Fitting a nanobody to a single-stranded DNA-binding protein

The surface in question is a run of beta strands and their flanking loops, with aromatic, polar and charged side chains mixed across it. It belongs to a single-stranded DNA-binding protein from Bacteroidales, and the binder is a nanobody of 119 residues.

The target sequence: MFTEQLIGYVGADARANKSGKGFYFHVSSKFKGAGDTEDKTLWVTCFVNFETRIMEYIKKGTQVYVTGDLFIDVFKKEDGSCMPSVSMNVNRVELLGKSEKKEETNA

The starting nanobody: ELQLVESGGGLVQAGGSLTVSCAASGFTDVTIMDGWSRQAPGKERELVAAILPLGRKAYADTVKGRFTISRDNAKNTLYLQMNSLKPEDTAMYYCAKTVFENGAIKTYWGQGTQVTVSG

In silico complex, binder last:
């Protein structure tokens, strides 16, 4: 079992699963490989399979802290490059700071 | 009962166009990726086009600008439109669907459809 902790930004509003239970969202995380000079973006698909009302608050641009089990698959493209598929079965998700609103502190 | 069935392959002249389709049935889990791979004789099966999370599309440079991947969610069907076909595009074309199933990532493959481009 790989357990992953991730802080990143939500790429689109969370969507309910077709099964009617739970929801999913996509989180961007930036990283730099050894020797790389530029950041790369990794998109992680986060699946929440328990009931919670936090879904309503997971909007595009929301910064989140997520923990869960990591799943990776890698596809080799014909041009010799690779395309990873990274997903998480979420154990915990927490909202960090303001999602996209920057004005309305309660004052 | 989960099935991916490709169709639309055939013989086409160089410079021509062809659309292959992949009908999906029985899938109720969230799709992480839909993709098309191809395998020519003596070569490995390698990805040529994919639909990624957030609807992003990726193509191998070998087909970029000539091939277009699309998906009709109402029909549960994945398409690959192939234009400006070359003899080098001759291969068995397989669709793939990667899903999140029972806490794991799993990739399903179809049986393939043959595309033959004569020059």
């Amino acid at each position: 079992m790989f357990t992953e902790q991730l802080i990143g930004y939500v790429g689109a509003d969370a969507r309910a699963n077709k099964s009617g239970k739970g929801f999913y969202f996509h989180v961007s995380s930036k990283f730099k490989g050894a020797g790389d000079t530029e950041d790369k973006t990794l998109w992680v698909t986060c699946f929440v399979n328990f009931e919670t009302r936090i879904m309503e608050y997971i909007k595009k641009g929301t910064q989140v802290y997520v923990t869960g089990d990591l799943f990776i698959d890698v596809f080799k493209k014909e041009d010799g490059s690779c395309m990873p598929s990274v997903s998480m079965n979420v154990n915990r998700v927490e909202l960090l700071g303001k999602s996209e609103k920057k004005e309305e502190t309660n004052a | 009962e989960l099935q991916l069935v490709e169709s639309g392959g055939g013989l086409v002249q160089a410079g021509g166009s062809l659309t292959v389709s992949c009908a999906a049935s029985g899938f109720t889990d969230v799709t992480i990726m839909d993709g098309w791979s191809r395998q020519a004789p003596g070569k490995e099966r390698e990805l040529v086009a994919a639909i990624l999370p957030l609807g992003r599309k990726a193509y191998a440079d070998t087909v970029k600008g000539r091939f277009t991947i699309s998906r009709d969610n109402a029909k549960n069907t994945l398409y690959l439109q192939m234009n400006s076909l070359k003899p080098e595009d001759t291969a068995m074309y397989y669709c793939a669907k990667t899903v999140f199933e029972n806490g794991a990532i799993k990739t399903y493959w179809g049986q393939g459809t043959q595309v033959t481009v004569s020059g």

Every structure here is computed, and every outcome comes from comparing predicted interfaces, with nothing measured. Numbering is sequential along each chain and follows no antibody scheme.

The first candidate changes L to N at position 54, in CDR2, and F to W at position 100, in CDR3. The starting design has no reliable placement on the target, so neither old residue has contacts to report. The pair is computed to be negative for binding. The variant cannot be placed reliably either, leaving the cause unknown.

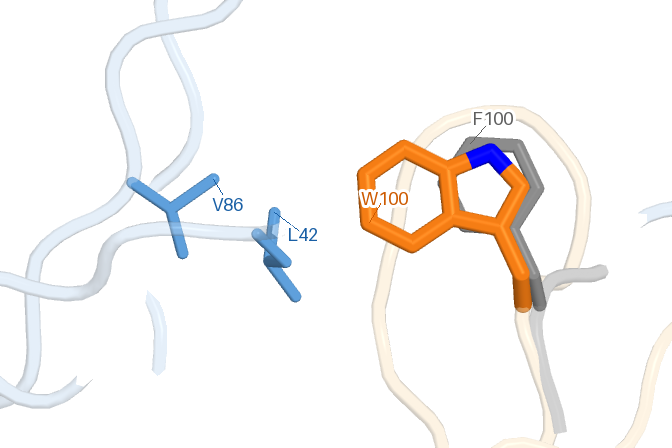
F to W at position 100 near target L42 and V86, with the old binder laid onto the new pose, the old side chain gray, the new orange and the target's residues blue. Only one of the repeated predictions is pictured each time, with dashes for its possible hydrogen bonds; the text counts only contacts that most of the models share.

Again from the start come F to I at position 100 and G to F at position 103, both in CDR3. Predicted binding deteriorates. The pose remains too uncertain to offer an explanation.

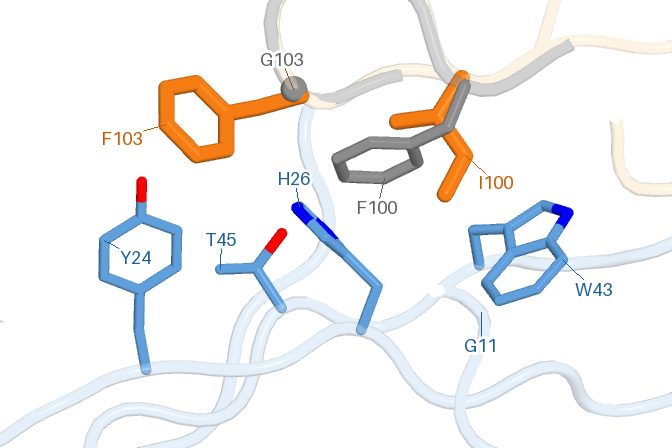
F to I at position 100 and G to F at position 103 near target Y24, H26 and W43, with the old binder laid onto the new pose.

Next are V to F at position 30, in CDR1, and P to L at position 53, in CDR2. Once they are made, the modelled interaction is weaker than the start's, still with no trustworthy contacts to interpret.

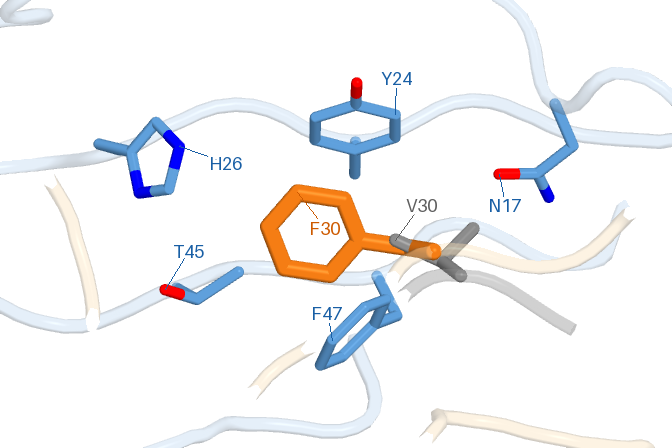
V to F at position 30 near target N17, Y24 and F47.

Another candidate pairs M to L at position 33, in CDR1, with F to Y at position 100. In the prediction it looks like a far better binder than the start, and it becomes the working design. The nanobody now settles, with its L33 against target F75. Its Y100 rests on target F47, N49 and N89 and hydrogen bonds to both asparagines. The added hydroxyl may fix the ring in place, though this candidate cannot separate the two edits.

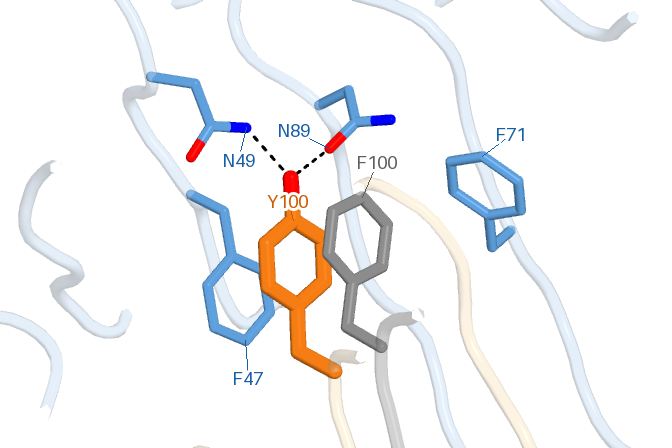
F to Y at position 100 among target F47, N49, F71 and N89.

I to V at position 105 shortens a CDR3 residue lying against target F71 and S87. Relative to the working design, predicted binding improves, and the edit is kept. Valine retains F71 and leaves S87, while binder T62 meets target E78. Perhaps less bulk here lets the nanobody seat more comfortably.

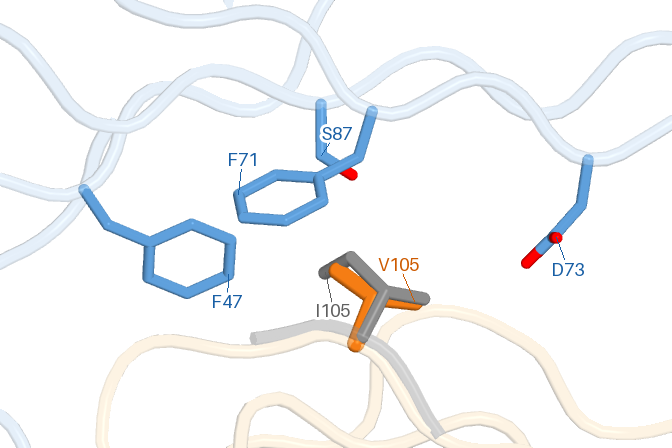
I to V at position 105 near target F71, D73 and S87.

Then come I to L at position 32, A to R at position 104 and V to S at position 105. The isoleucine, in CDR1, sits on target F47; the alanine grazes target F71, and the valine rests against it. The set is computed to be positive for binding, and all three are carried forward. Leucine reaches target T45 as well as F47, arginine still only grazes F71, and serine keeps F71 while hydrogen bonding to target D73. Binder L33 picks up target M83, and binder Y100 trades packing against target N49 for F71. Binder V30 leaves target N17, and a like-charge approach of binder E46 to target E78 disappears. Broader packing and the new hydrogen bond are plausible contributors, but no edit is isolated.

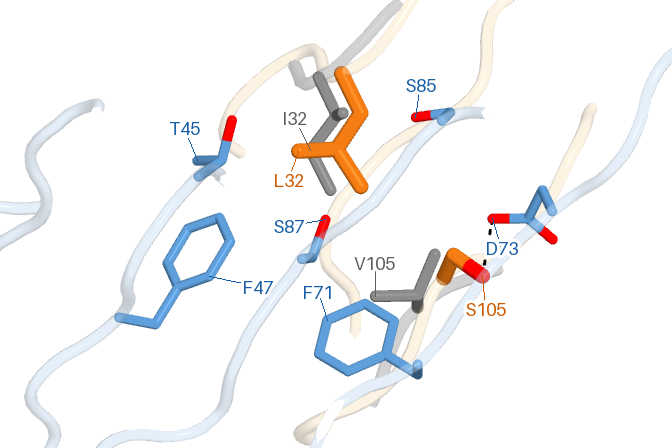
I to L at position 32 and V to S at position 105 with target T45, F47, F71 and D73.

In CDR2, a candidate combines A to G at position 50, P to I at position 53 and A to P at position 58. Binder A50 touches target M83, A58 only skims it, and the proline lies on target H26. Predicted binding deteriorates sharply. Glycine loses steady contact, isoleucine keeps H26, and the new proline meets M83. Binder Y59 gains a backbone hydrogen bond to target K77, but binder E46 loses its salt bridge to target K76, and binder L54 and R56 leave target G11 and W43, respectively. Moving prolines and adding glycine may reshape the loop.

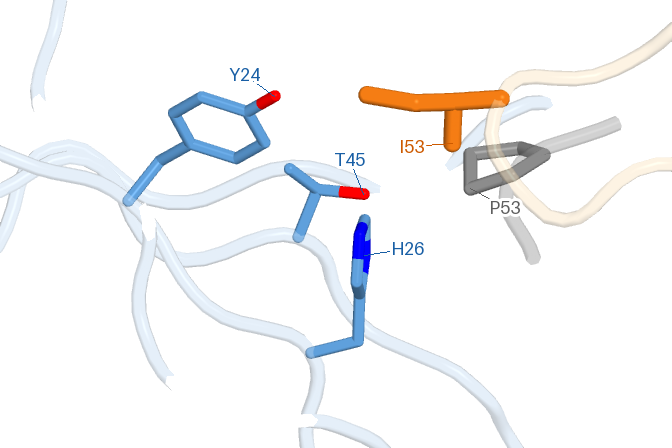
P to I at position 53 near target Y24, H26 and T45.

P to I at position 53 returns with S to V at position 105, replacing the proline on target H26 and the serine bonded to target D73. With both made, the modelled interaction is severely undermined. Isoleucine touches target H26 and W43, while valine keeps target F71 without the hydrogen bond. Binder L33 comes off target M83, and binder Y100 off F71. Losing the proline's rigidity, the serine's hydroxyl or both could be responsible.

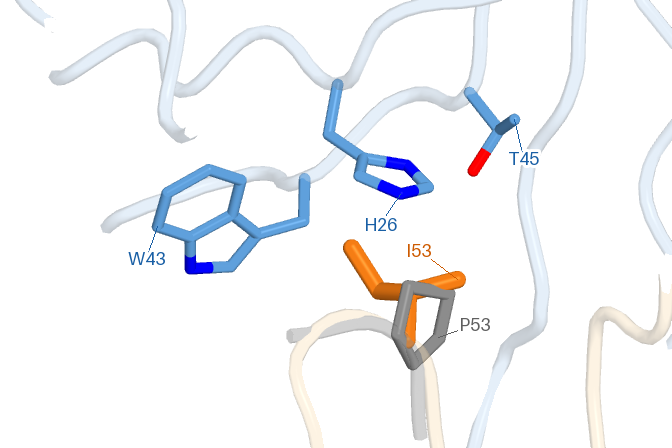
P to I at position 53 near target H26, W43 and T45.

T to L at position 98 enlarges a CDR3 residue that just brushes target D73 and F75. The variant looks neither better nor worse in predicted binding, and is not kept. Leucine presses on both residues and binder L47 reaches F75, but binder L33 loses target M83, so gains and losses may cancel.

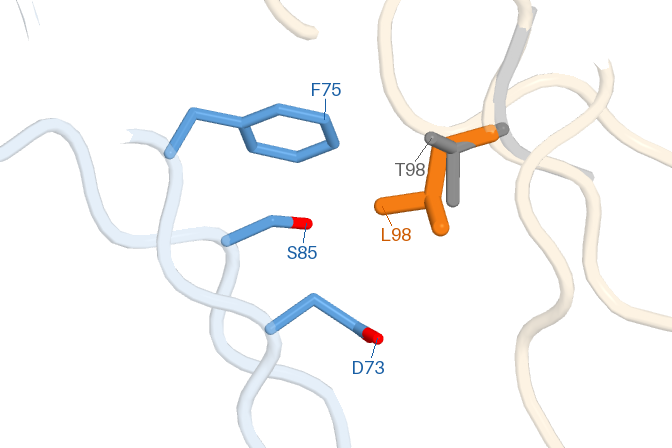
T to L at position 98 beside target D73 and F75.

L to S at position 32 replaces the side chain covering target T45 and F47. Against the working design, predicted binding falls steeply, and no dependable pose remains. Serine is probably too small and polar to cover that patch.

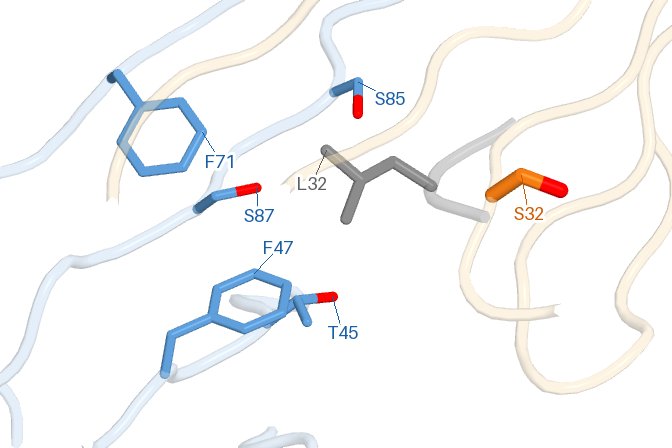
L to S at position 32, laid onto the earlier pose, near target T45 and F47.

L to M at position 33 restores the original residue where leucine touches target F75 and M83. The computed effect on binding is flat, and leucine stays. Methionine keeps only F75, which apparently suffices. This points to the tyrosine as the likelier source of the earlier large gain.

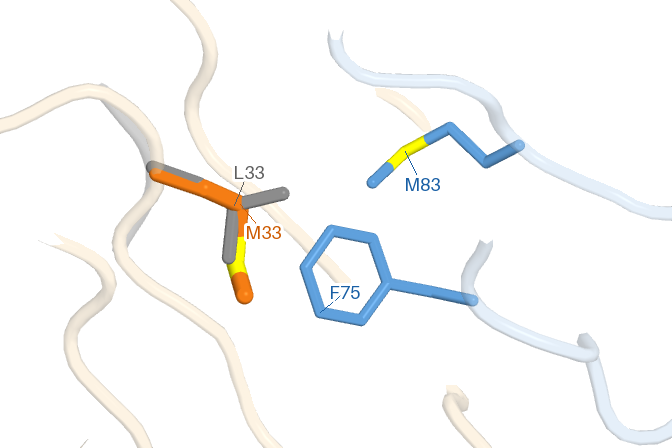
L to M at position 33 with target F75 and M83.

T to V at position 98 comes with S to A at position 105. The threonine skims target D73 and F75, and the serine touches target F71 and bonds to D73. Predicted binding declines from the working design. Valine now lies against F75 and alanine keeps F71, but the hydrogen bond is gone. That loss is a reasonable suspect, although both edits remove a hydroxyl.

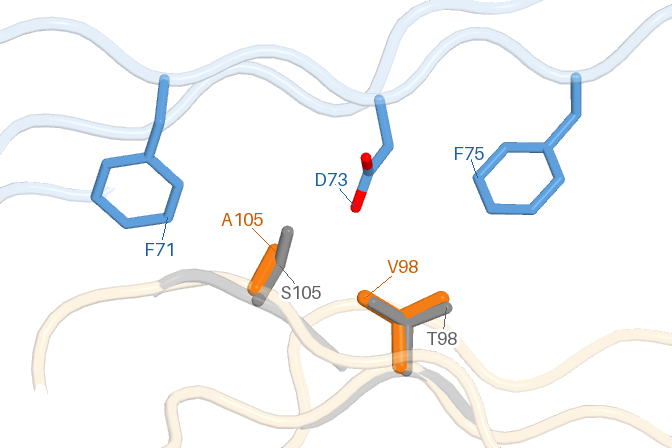
S to A at position 105 and T to V at position 98 with target F71, D73 and F75.

The next pair is L to H at position 52 and Y to W at position 100. The CDR2 leucine rests on target M83, while the tyrosine sits against target F47 and F71 and bonds to N49 and N89. Once both are replaced, the predicted interaction is badly weakened and the pose becomes uncertain. Tryptophan is bulkier and lacks the hydroxyl, and histidine is a more polar neighbour for methionine; either could matter.

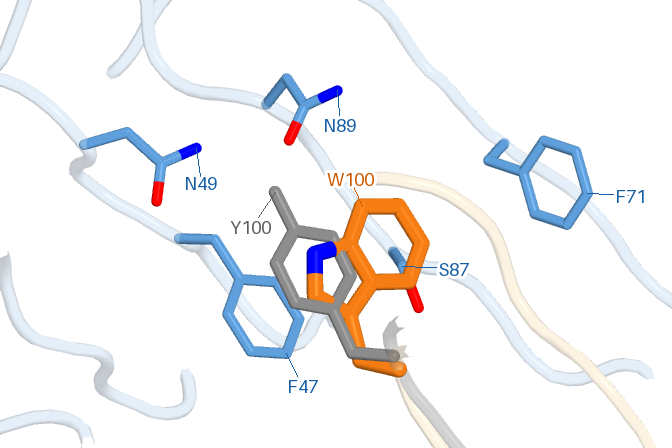
Y to W at position 100 near target F47, N49, F71 and N89.

L to N at position 32 puts an amide of similar size where leucine covers target T45 and F47. As modelled, this looks like a far worse binder than the working design. Asparagine hydrogen bonds to target T45, S85 and the V86 backbone, but gives up F47. Binder R104 and T107 gain packing, yet binder L33, Y100 and G103 lose contacts with target M83, F71 and N89, respectively, and binder E46 again nears target E78. The new bonds probably cannot repay both the amide's desolvation and the lost hydrophobic contact.

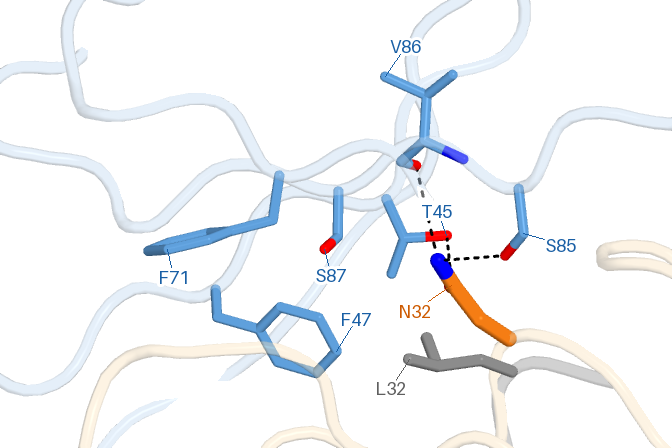
L to N at position 32 with target T45, F47, S85 and V86.

Another candidate carries T to Y at position 28, Y to I at position 100 and R to W at position 104. The CDR1 threonine hardly reaches target K18 and the arginine grazes target F71, while the tyrosine holds both target asparagines. Relative to the working design, expected binding deteriorates greatly, with no reliable placement. Losing the tyrosine is the likeliest cause, though two new bulky rings may contribute.

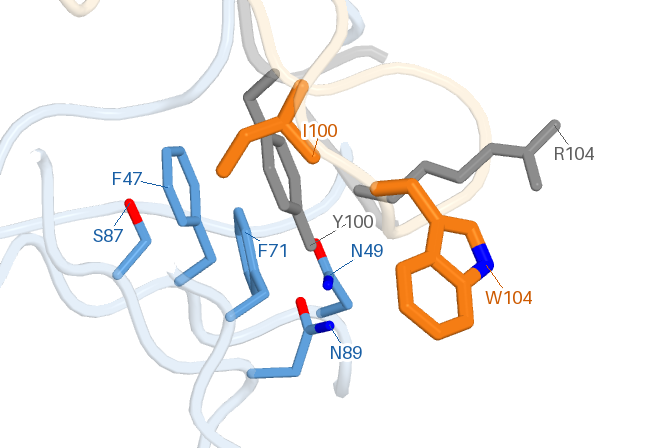
Y to I at position 100 and R to W at position 104, laid onto the earlier pose, near target F47, F71 and N89.

G to L at position 103 adds a side chain where the binder's backbone hydrogen bonds to target N89. It is computed to be neutral for binding, and glycine stays. Leucine makes the same bond and adds no contact, suggesting that the backbone does the work here.

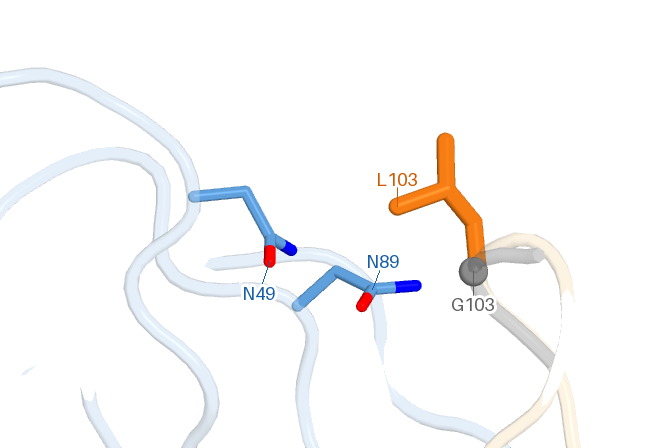
G to L at position 103 near target N49 and N89.

F to Y at position 27, a CDR1 site without steady target contact, accompanies Y to T at position 100, where the ring meets target F47 and F71. Predicted binding drops far below the working design's, and the pose is unresolved. Threonine has a hydroxyl but presumably lacks the reach and flat face of tyrosine, though the other edit cannot be excluded.

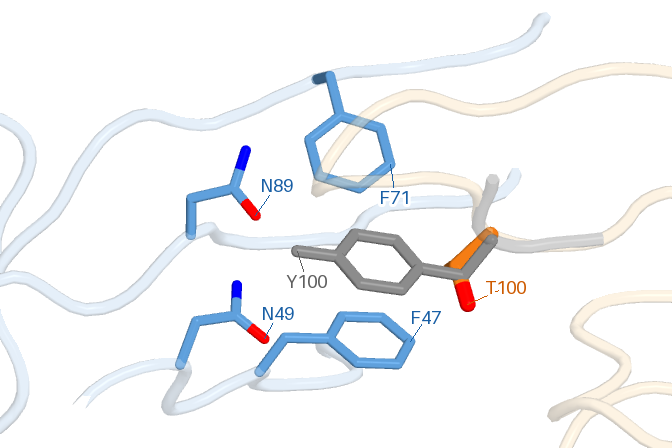
Y to T at position 100, laid onto the earlier pose, near target F47, N49, F71 and N89.

T to W at position 107 enlarges a CDR3 residue in glancing contact with target F75. With it in place, the modelled interaction is undermined. Tryptophan lies against F75, while binder L33 loses target M83. That loss is tolerated in other candidates, so the contacts do not explain the decline.

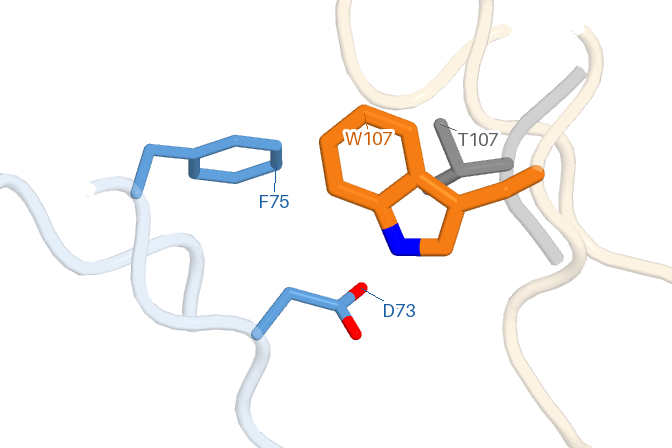
T to W at position 107 beside target D73 and F75.

L to S at position 32 is combined with G to Q at position 103, replacing the leucine on target T45 and F47 and the glycine bonded to target N89. The prediction shows a far worse binder, with no settled pose. Serine alone has a similar effect, so it probably accounts for this result.

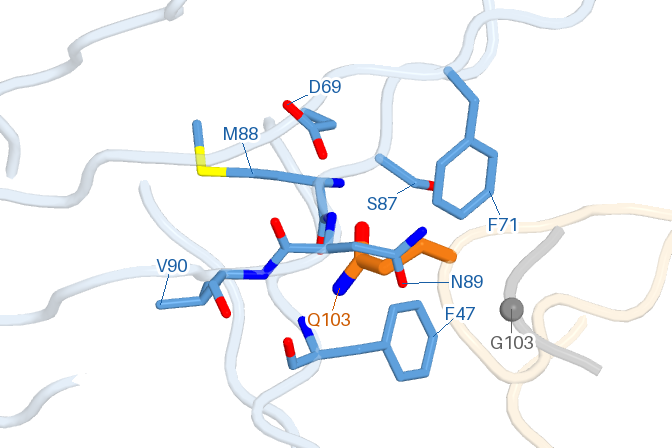
G to Q at position 103, laid onto the earlier pose, near target D69, F71 and N89.

The best design overall differs from the start by carrying L32, L33, Y100, R104 and S105. Its interface is confidently modelled, and it is predicted to bind far better.

Its sequence: ELQLVESGGGLVQAGGSLTVSCAASGFTDVTLLDGWSRQAPGKERELVAAILPLGRKAYADTVKGRFTISRDNAKNTLYLQMNSLKPEDTAMYYCAKTVYENGRSKTYWGQGTQVTVSG

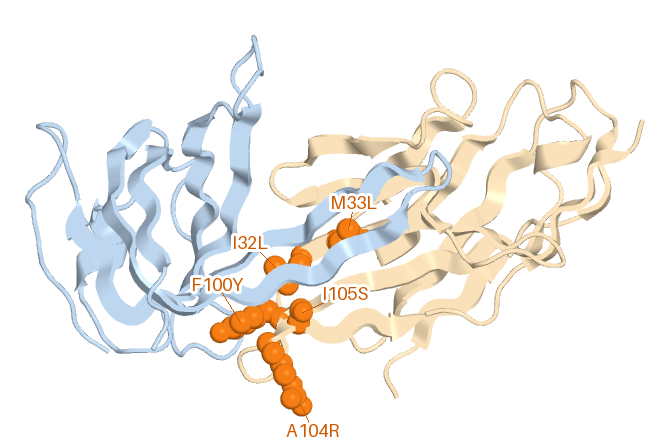
The whole final complex, target pale blue and binder pale orange, with side chains that differ from the start as orange spheres.

The predictions favor a binder that covers the target's aromatic rings and hydrogen bonds to their polar neighbours. That means tyrosine at position 100, against target F47 and F71 and bonded to N49 and N89; hydrophobic leucine at 32, over target T45 and F47; and probably a small hydroxyl-bearing residue at 105 for target D73. At 33, either leucine or methionine serves against target F75. Around this centre, CDR2 covers target H26, W43 and M83, while the binder's unedited framework residues R38 and E46 form salt bridges with target E78 and K76.

The predictions disfavor polar residues at 32, tryptophan at 107, and every combination tried that removes the binder's Y100, P53 or S105. Positions 98 and 103 accept leucine without benefit, and a new contact alone is no guarantee of better predicted binding on this surface.